Mutations in a minibinder designed against a WrbA domain protein

The target is a multimeric flavodoxin (WrbA) domain containing protein from Bacillota.

Target sequence: MRKTSIVSFSARKTGNCFSIANYIMRKLLNEEIKYVSISDLDICGCRSCNYECMNGVCRYSDDVYSYFESTKRVDRIIWLVPMYCGNPSSLYFKLNERSQDFWMRNEPYYDEFLSKLFIIGIGNMDEKNLFRQIFESLYSCSTVPSNILILETHKYGLNSIKDCIIENQEVKKQVNKFLGL

Starting binder sequence: QSPFERVMAEFKQQMRDLVNSGEMTIEGLEELKAKYQRRRAAGEVSAEAMRAIMHLINTPLGQLRR

Modelled complex:
Amino acid sequence: MRKTSIVSFSARKTGNCFSIANYIMRKLLNEEIKYVSISDLDICGCRSCNYECMNGVCRYSDDVYSYFESTKRVDRIIWLVPMYCGNPSSLYFKLNERSQDFWMRNEPYYDEFLSKLFIIGIGNMDEKNLFRQIFESLYSCSTVPSNILILETHKYGLNSIKDCIIENQEVKKQVNKFLGL
Amino acid sequence: QSPFERVMAEFKQQMRDLVNSGEMTIEGLEELKAKYQRRRAAGEVSAEAMRAIMHLINTPLGQLRR
């Protein structure tokens, strides 16, 4: 049975990341699915520690290392990332900067991780692709094709705060095509 | 030990050396990056190893530039 992890990087427990996650779960009836809100994980942002992860292990004993370790046991990872003022949520940056500790000890897994990763960004507009480019940087040193979908809600006449965008049929089509639903 | 594992061990030691010498700076990391770019061009570092190395350099480099 295929295993899929869905992760919301929203600061809110509800909203479009949550509703899109629910839609995906309902479409993937034949899979073992886990949904995680990153806000429920214990994640400390990097602080001044003189790069302890490069001499040994990170001083913080939180959920970051175990989260990335758990991704080894799934076939697909879906990251739902909201745009806040043109950027990913701060939870995205916290997880990714802290991931250095994991990658210092798991570097052969990096391309496999990227091959399983599907990023759905949600925001009103990304006309210069600046939001997309932030996600593309994960792939900048990899031959693995990037799996990135940016849902620009204004293209569908919707607002990312006011509307439940997954109810729109064109948004559903884009998500279905992206994930092969 | 594979060639990949050997190169990665060498690289990690050089990162540790930067930390221990107080040279975890934009200049120190850019110099290390350039070193491995030259080694890749010389055929001494596989494409796979180079990708891992760049990923591990770019994270602290990005933090320092913020």
């Amino acid at each position: 049975m295929r295993k899929t992890s869905i992760v919301s990087f929203s600061a809110r427990k509800t909203g479009n990341c949550f509703s899109i996650a629910n839609y995906i779960m309902r479409k993937l009836l034949n899979e073992e699915i886990k949904y995680v809100s990153i806000s429920d994980l214990d994640i400390c942002g990097c602080r001044s520690c003189n790069y302890e992860c490069m001499n040994g292990v990170c001083r913080y004993s939180d959920d970051v290392y175990s989260y990335f370790e758990s991704t080894k046991r799934v076939d697909r990872i879906i990251w739902l990332v909201p745009m806040y003022c043109g950027n990913p949520s701060s939870l995205y940056f916290k997880l990714n900067e802290r991931s250095q500790d994991f990658w210092m000890r798991n570097e052969p897994y990096y391309d496999e991780f990227l091959s399983k990763l599907f990023i759905i960004g949600i925001g009103n507009m990304d006309e210069k692709n600046l939001f997309r480019q932030i996600f593309e940087s994960l792939y900048s040193c990899s031959t693995v094709p990037s799996n990135i979908l940016i849902l620009e809600t204004h293209k569908y006449g919707l607002n990312s705060i006011k509307d439940c965008i997954i109810e729109n049929q064109e948004v559903k089509k884009q998500v279905n095509k992206f994930l092969g639903l | 030990q594979s060639p990949f594992e050997r190169v990665m061990a060498e690289f990690k030691q050089q990162m540790r050396d930067l930390v221990n010498s107080g040279e975890m700076t934009i200049e120190g990391l850019e110099e290390l990056k350039a070193k491995y770019q030259r080694r890749r061009a010389a055929g001494e570092v596989s494409a796979e190893a180079m990708r891992a190395i760049m990923h591990l350099i770019n994270t602290p480099l990005g933090q320092l530039r913020r």

All structures and binding outcomes described here are computed predictions, and none comes from an experiment.

The first design carries Arg66Tyr, which is predicted to be neutral. Arg66, at the binder's C-terminus, only grazes the target's Phe93, and tyrosine finds no lasting partner. A few contacts shift elsewhere, with no net effect. The starting design remains the running best.

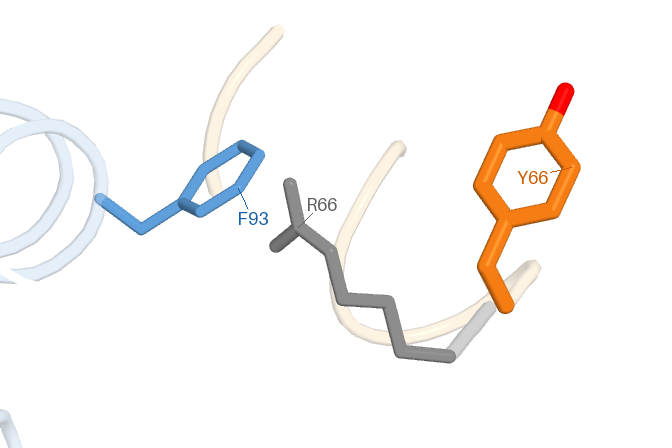
Arg66Tyr near the target's Phe93, with the old side chain in gray, the new one in orange and target residues in blue. The close-ups each come from a single predicted structure, whose polar contacts are dashed; some don't hold up in repeat predictions, and the text doesn't count them.

Combining Met24Leu, Leu56Glu and Pro60Leu weakens predicted binding. In the running best, the loop residue Met24 rests on the target's Tyr51 and Met54. On binder helix 3, Pro60 also meets that methionine, while Leu56 lies against the target's Trp103 and Met104 and hydrogen-bonds through its backbone to Gln100. The mutant cannot be placed reliably on the target. A charge in place of Leu56 is a plausible cause, but no mutation is isolated, and none is kept.

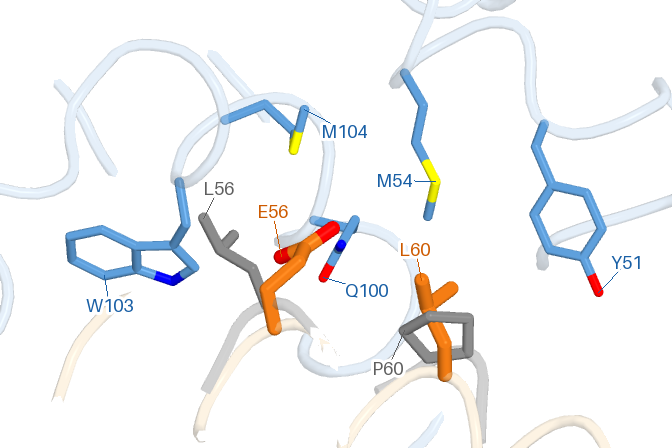
Leu56Glu and Pro60Leu, laid onto the earlier design's pose, with the target's Tyr51, Met54, Gln100, Trp103 and Met104.

A design with Phe4Leu, Lys12Arg and Leu56Phe underperforms in silico. On binder helix 1, Phe4 normally covers the target's Glu107 and Pro108, and Lys12 forms a salt bridge with Glu107. The substitutions preserve hydrophobicity or charge but alter shape, and no dependable binding mode emerges. Their separate effects are unknown, and all are dropped.

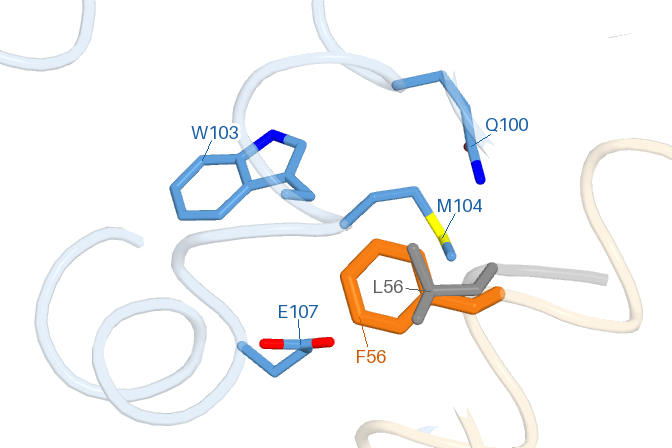
Leu56Phe with the target's Gln100, Trp103, Met104 and Glu107.

Lys12Gln alone is predicted to be harmful. Besides pairing with the target's Glu107, the lysine lies along Met104 and donates a hydrogen bond to its backbone. Glutamine is shorter and uncharged, so it cannot supply the salt bridge, which may explain why the modelled complex becomes uncertain. Lys12 stays.

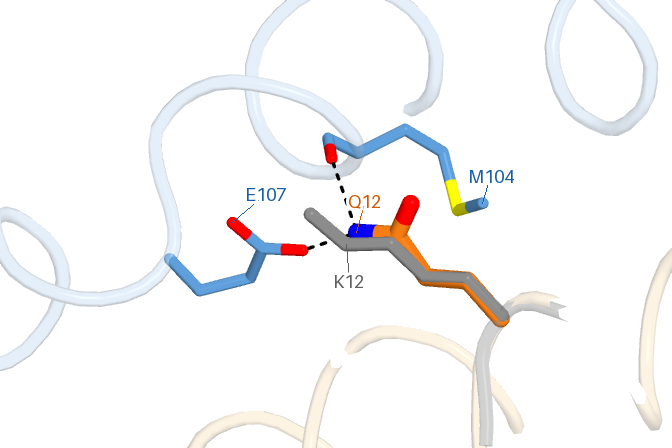
Lys12Gln with the target's Met104 and Glu107.

Together, Phe4Ser, Asn58Asp and Gln63Pro are predicted to diminish binding. Asn58 and Gln63, on helix 3, only brush the target, whereas Phe4 packs against its Glu107 and Pro108. Serine gives up that nonpolar surface, and proline may disturb the helix. Either could contribute to the lack of a reliable pose, and the running best is unchanged.

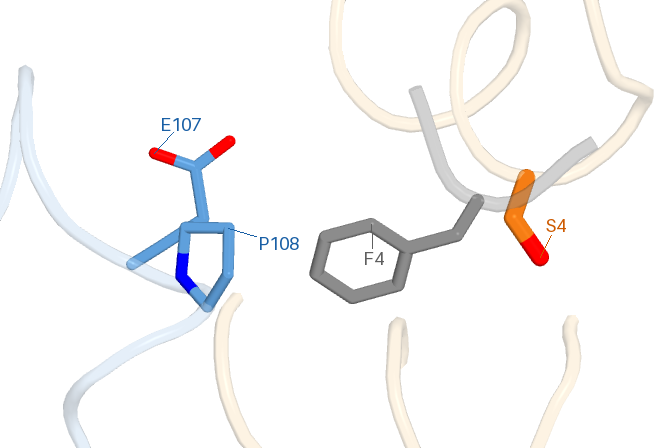
Phe4Ser with the target's Glu107 and Pro108.

With Thr59Val, predicted binding is much stronger. Thr59, on helix 3, touches and hydrogen-bonds to the target's Gln100. Valine has nearly the same shape, with a methyl replacing the hydroxyl, and packs against both Glu97 and Gln100 of the target. The binder's Glu48 and Ala52 also gain contacts, with the target's Asp111 and Tyr110 respectively. Nonpolar packing against the stems of polar side chains seems to be worth more here than the hydrogen bond. This design becomes the running best.

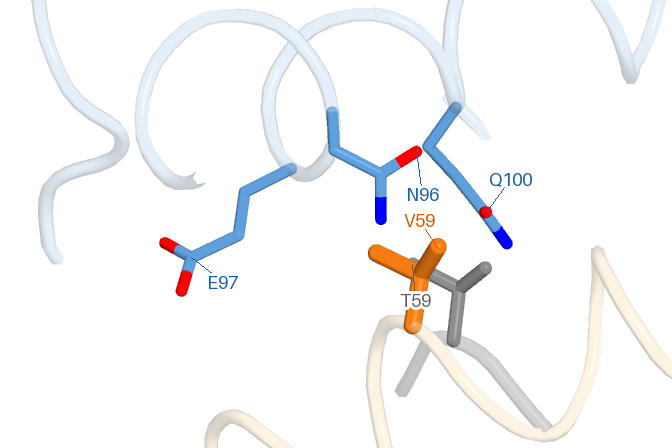
Thr59Val with the target's Asn96, Glu97 and Gln100.

Leu56Phe, now made alone, is predicted to be strongly deleterious. Leucine fits against the target's Trp103 and Met104 while its backbone bonds to Gln100, but the mutant has no trustworthy pose. A larger, rigid ring may be hard to accommodate among these neighbors, and the mutation is discarded.

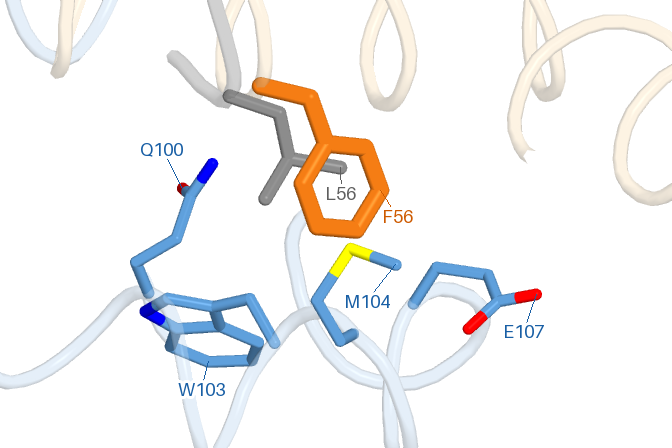
Leu56Phe with the target's Gln100, Trp103, Met104 and Glu107.

Leu56Tyr also underperforms in silico by a wide margin. It brings a similar ring, plus a hydroxyl, to the patch formed by the target's Trp103 and Met104, and the binder's placement is again uncertain. In this background the site appears to prefer a smaller aliphatic side chain, so Leu56 is retained.

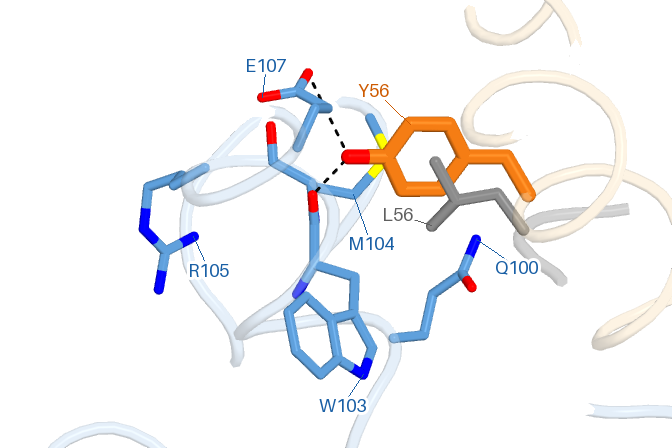
Leu56Tyr with the target's Gln100, Trp103, Met104, Arg105 and Glu107.

Ala52Leu is predicted to boost binding. One turn earlier on helix 3, the alanine touches only the target's Tyr110, whereas leucine reaches Trp103, Glu107 and Tyr110. The binder's His55 and Leu56 lose contact with Trp103, and His55 loses its hydrogen bond to Tyr110. Filling the space beside the aromatic rings apparently outweighs these losses, and Leu52 joins Val59 in the running best.

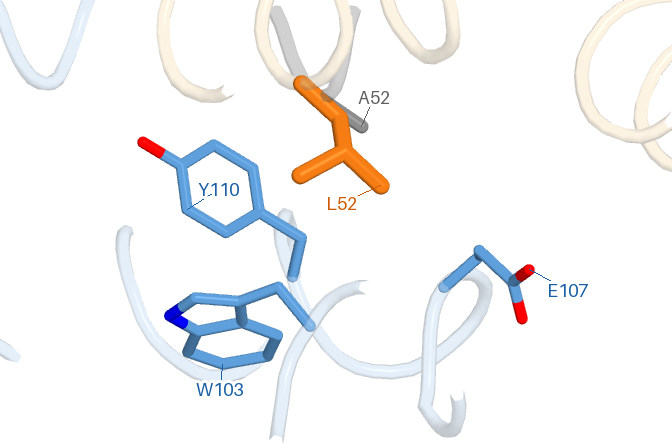
Ala52Leu with the target's Trp103, Glu107 and Tyr110.

Predicted binding is weaker with Val19Ala. Val19, on helix 1, sits against the target's Tyr51 and Met54 and, in some models, Asn50. Alanine retains only Tyr51. The binder's Met24 picks up a contact with the target's Met54, but this does not seem to replace the lost bulk. Valine is kept.

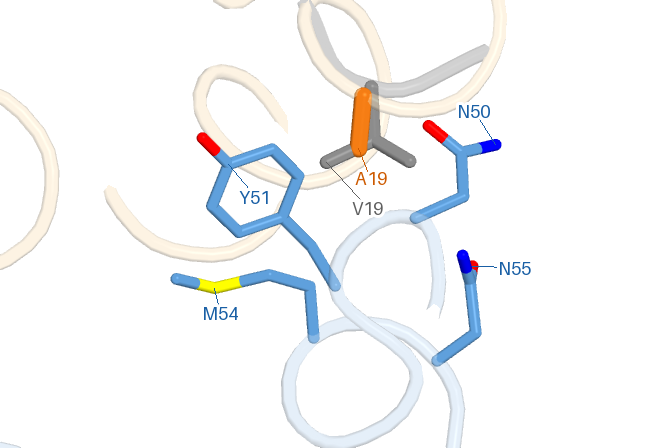
Val19Ala with the target's Asn50, Tyr51, Met54 and Asn55.

Ala47Pro is predicted to be harmless but brings no gain. Neither residue makes a persistent contact with the target, and the position lies at the start of helix 3, where proline is often tolerated. The running best keeps alanine.

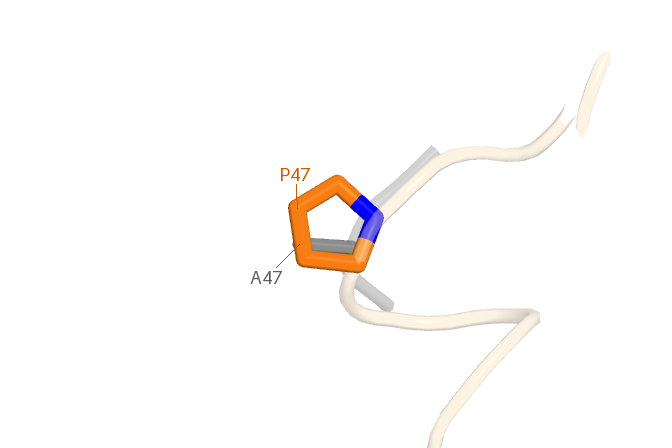
Ala47Pro, with no target residue close enough to be drawn.

The combination of Arg16Leu, Glu48Arg and Arg51His is predicted to be deleterious. On helix 3, Arg48 removes a like-charge pairing with the target's Asp111 and hydrogen-bonds to the backbone of Pro108. His51, however, trades a salt bridge with Asp111 for a hydrogen bond, and packs on the target's Tyr110, Asp111 and Ser140 instead of Tyr139. On helix 1, Leu16 keeps the target's Asn55 but loses its Met54, and the binder's Asn20 no longer bonds to Asn55. The losses may outweigh the gains, though no single mutation can be blamed. None is carried forward.

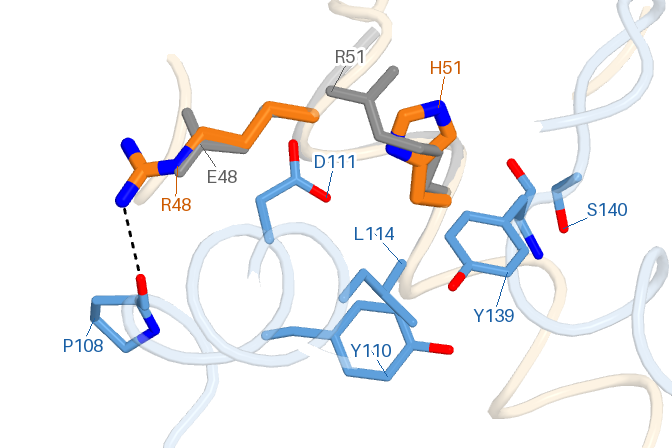
Arg51His and Glu48Arg with the target's Pro108, Tyr110, Asp111, Leu114, Tyr139 and Ser140.

A design bearing Arg40Tyr, Ala41Arg and His55Lys outperforms the running best in silico. His55 only leans on the target's Tyr110. Lysine preserves that contact and extends its amino group to hydrogen-bond with the target's Ser99, Gln100 and the backbone of Asn96. On helix 2, Tyr40 packs against the target's Cys141, where arginine had no stable partner, while position 41 stays out of contact. Lys55 and Tyr40 are both plausible contributors, but neither is tested alone. All three mutations enter the running best.

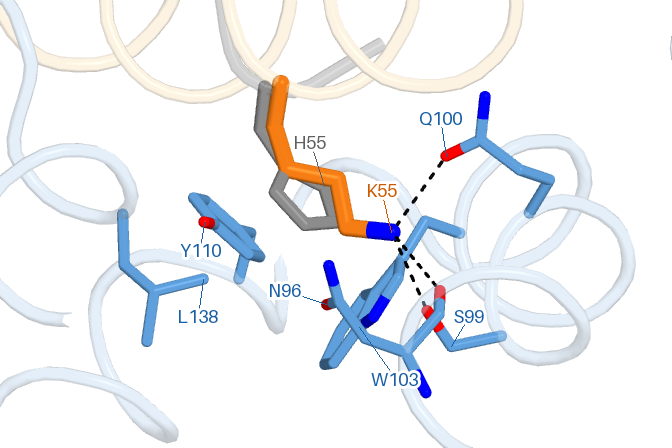
His55Lys with the target's Asn96, Ser99, Gln100, Trp103, Tyr110 and Leu138.

Adding Ala47Glu, Met50Asp and Leu56Phe is predicted to be harmful. Glu47 and Asp50 both touch the target's Cys141, and Asp50 hydrogen-bonds to Ser140, but the binder's Tyr40 loses its Cys141 contact. This time Phe56 is accommodated, keeping leucine's contacts with the target's Gln100 and Met104 and adding Trp103, so a ring is not excluded in every background. Replacing nonpolar cover around Cys141 with acidic groups may be costly, although the contacts do not settle the cause. The set is not adopted.

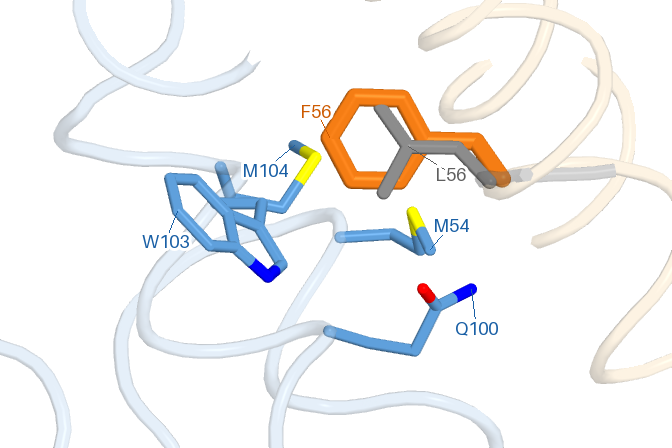
Leu56Phe with the target's Met54, Gln100, Trp103 and Met104.

With Met15Gln, Leu52His and Leu64Lys, predicted binding is far weaker. Met15 had rested on the target's Met54 and Leu52 on its Trp103, Glu107 and Tyr110, while Leu64 barely reached its Tyr51. Each mutation makes a hydrophobic position more polar, and no convincing complex results. Lost packing at binder positions 15 and 52 is a likely explanation, though the effects cannot be separated. The running best stands.

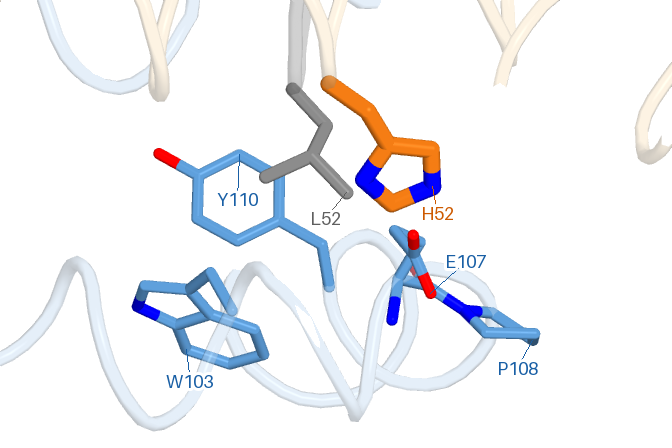
Leu52His with the target's Trp103, Glu107, Pro108 and Tyr110.

The best design overall carries Arg40Tyr, Ala41Arg, Ala52Leu, His55Lys and Thr59Val. Its interface is modelled with confidence, and its predicted binding is much stronger than that of the starting design.

Final binder sequence: QSPFERVMAEFKQQMRDLVNSGEMTIEGLEELKAKYQRRYRAGEVSAEAMRLIMKLINVPLGQLRR

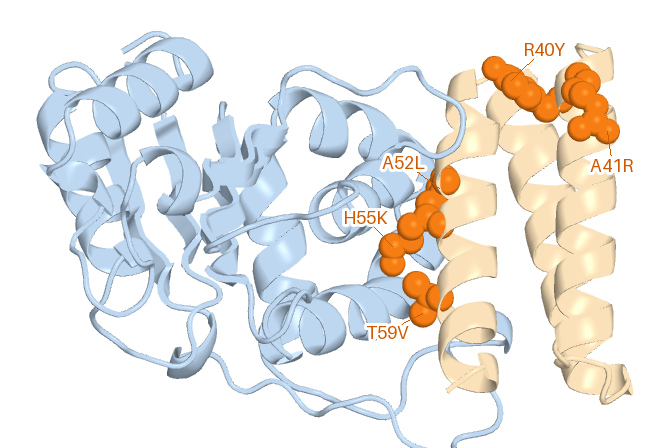
The final complex, with the target in pale blue, the binder in pale orange and side chains that differ from the start as orange spheres.

Against this target, the predictions favor well-fitted aliphatic side chains along binder helix 3: leucine at 52 against the target's Trp103 and Tyr110, leucine at 56 against Gln100 and Met104, and valine at 59 against Glu97 and Gln100. On helix 1, they favor Val19 beside the target's Tyr51 and a positively charged Lys12 beside its Met104 and Glu107. These preferences rest on single mutations.

Support is less direct for the binder's Lys55, which reaches the target's Asn96, Ser99 and Gln100, and Arg51, which pairs with its Asp111. The same holds for the binder's Phe4, Met15 and Tyr40, which cover the target's Pro108, Met54 and Cys141 respectively.

The predictions disfavor aromatic rings at binder position 56, glutamine at 12, alanine at 19 and, more tentatively, polar replacements for the nonpolar residues that face the target. Tyrosine at 66 and proline at 47, both outside the main contact surface, are expected to change little.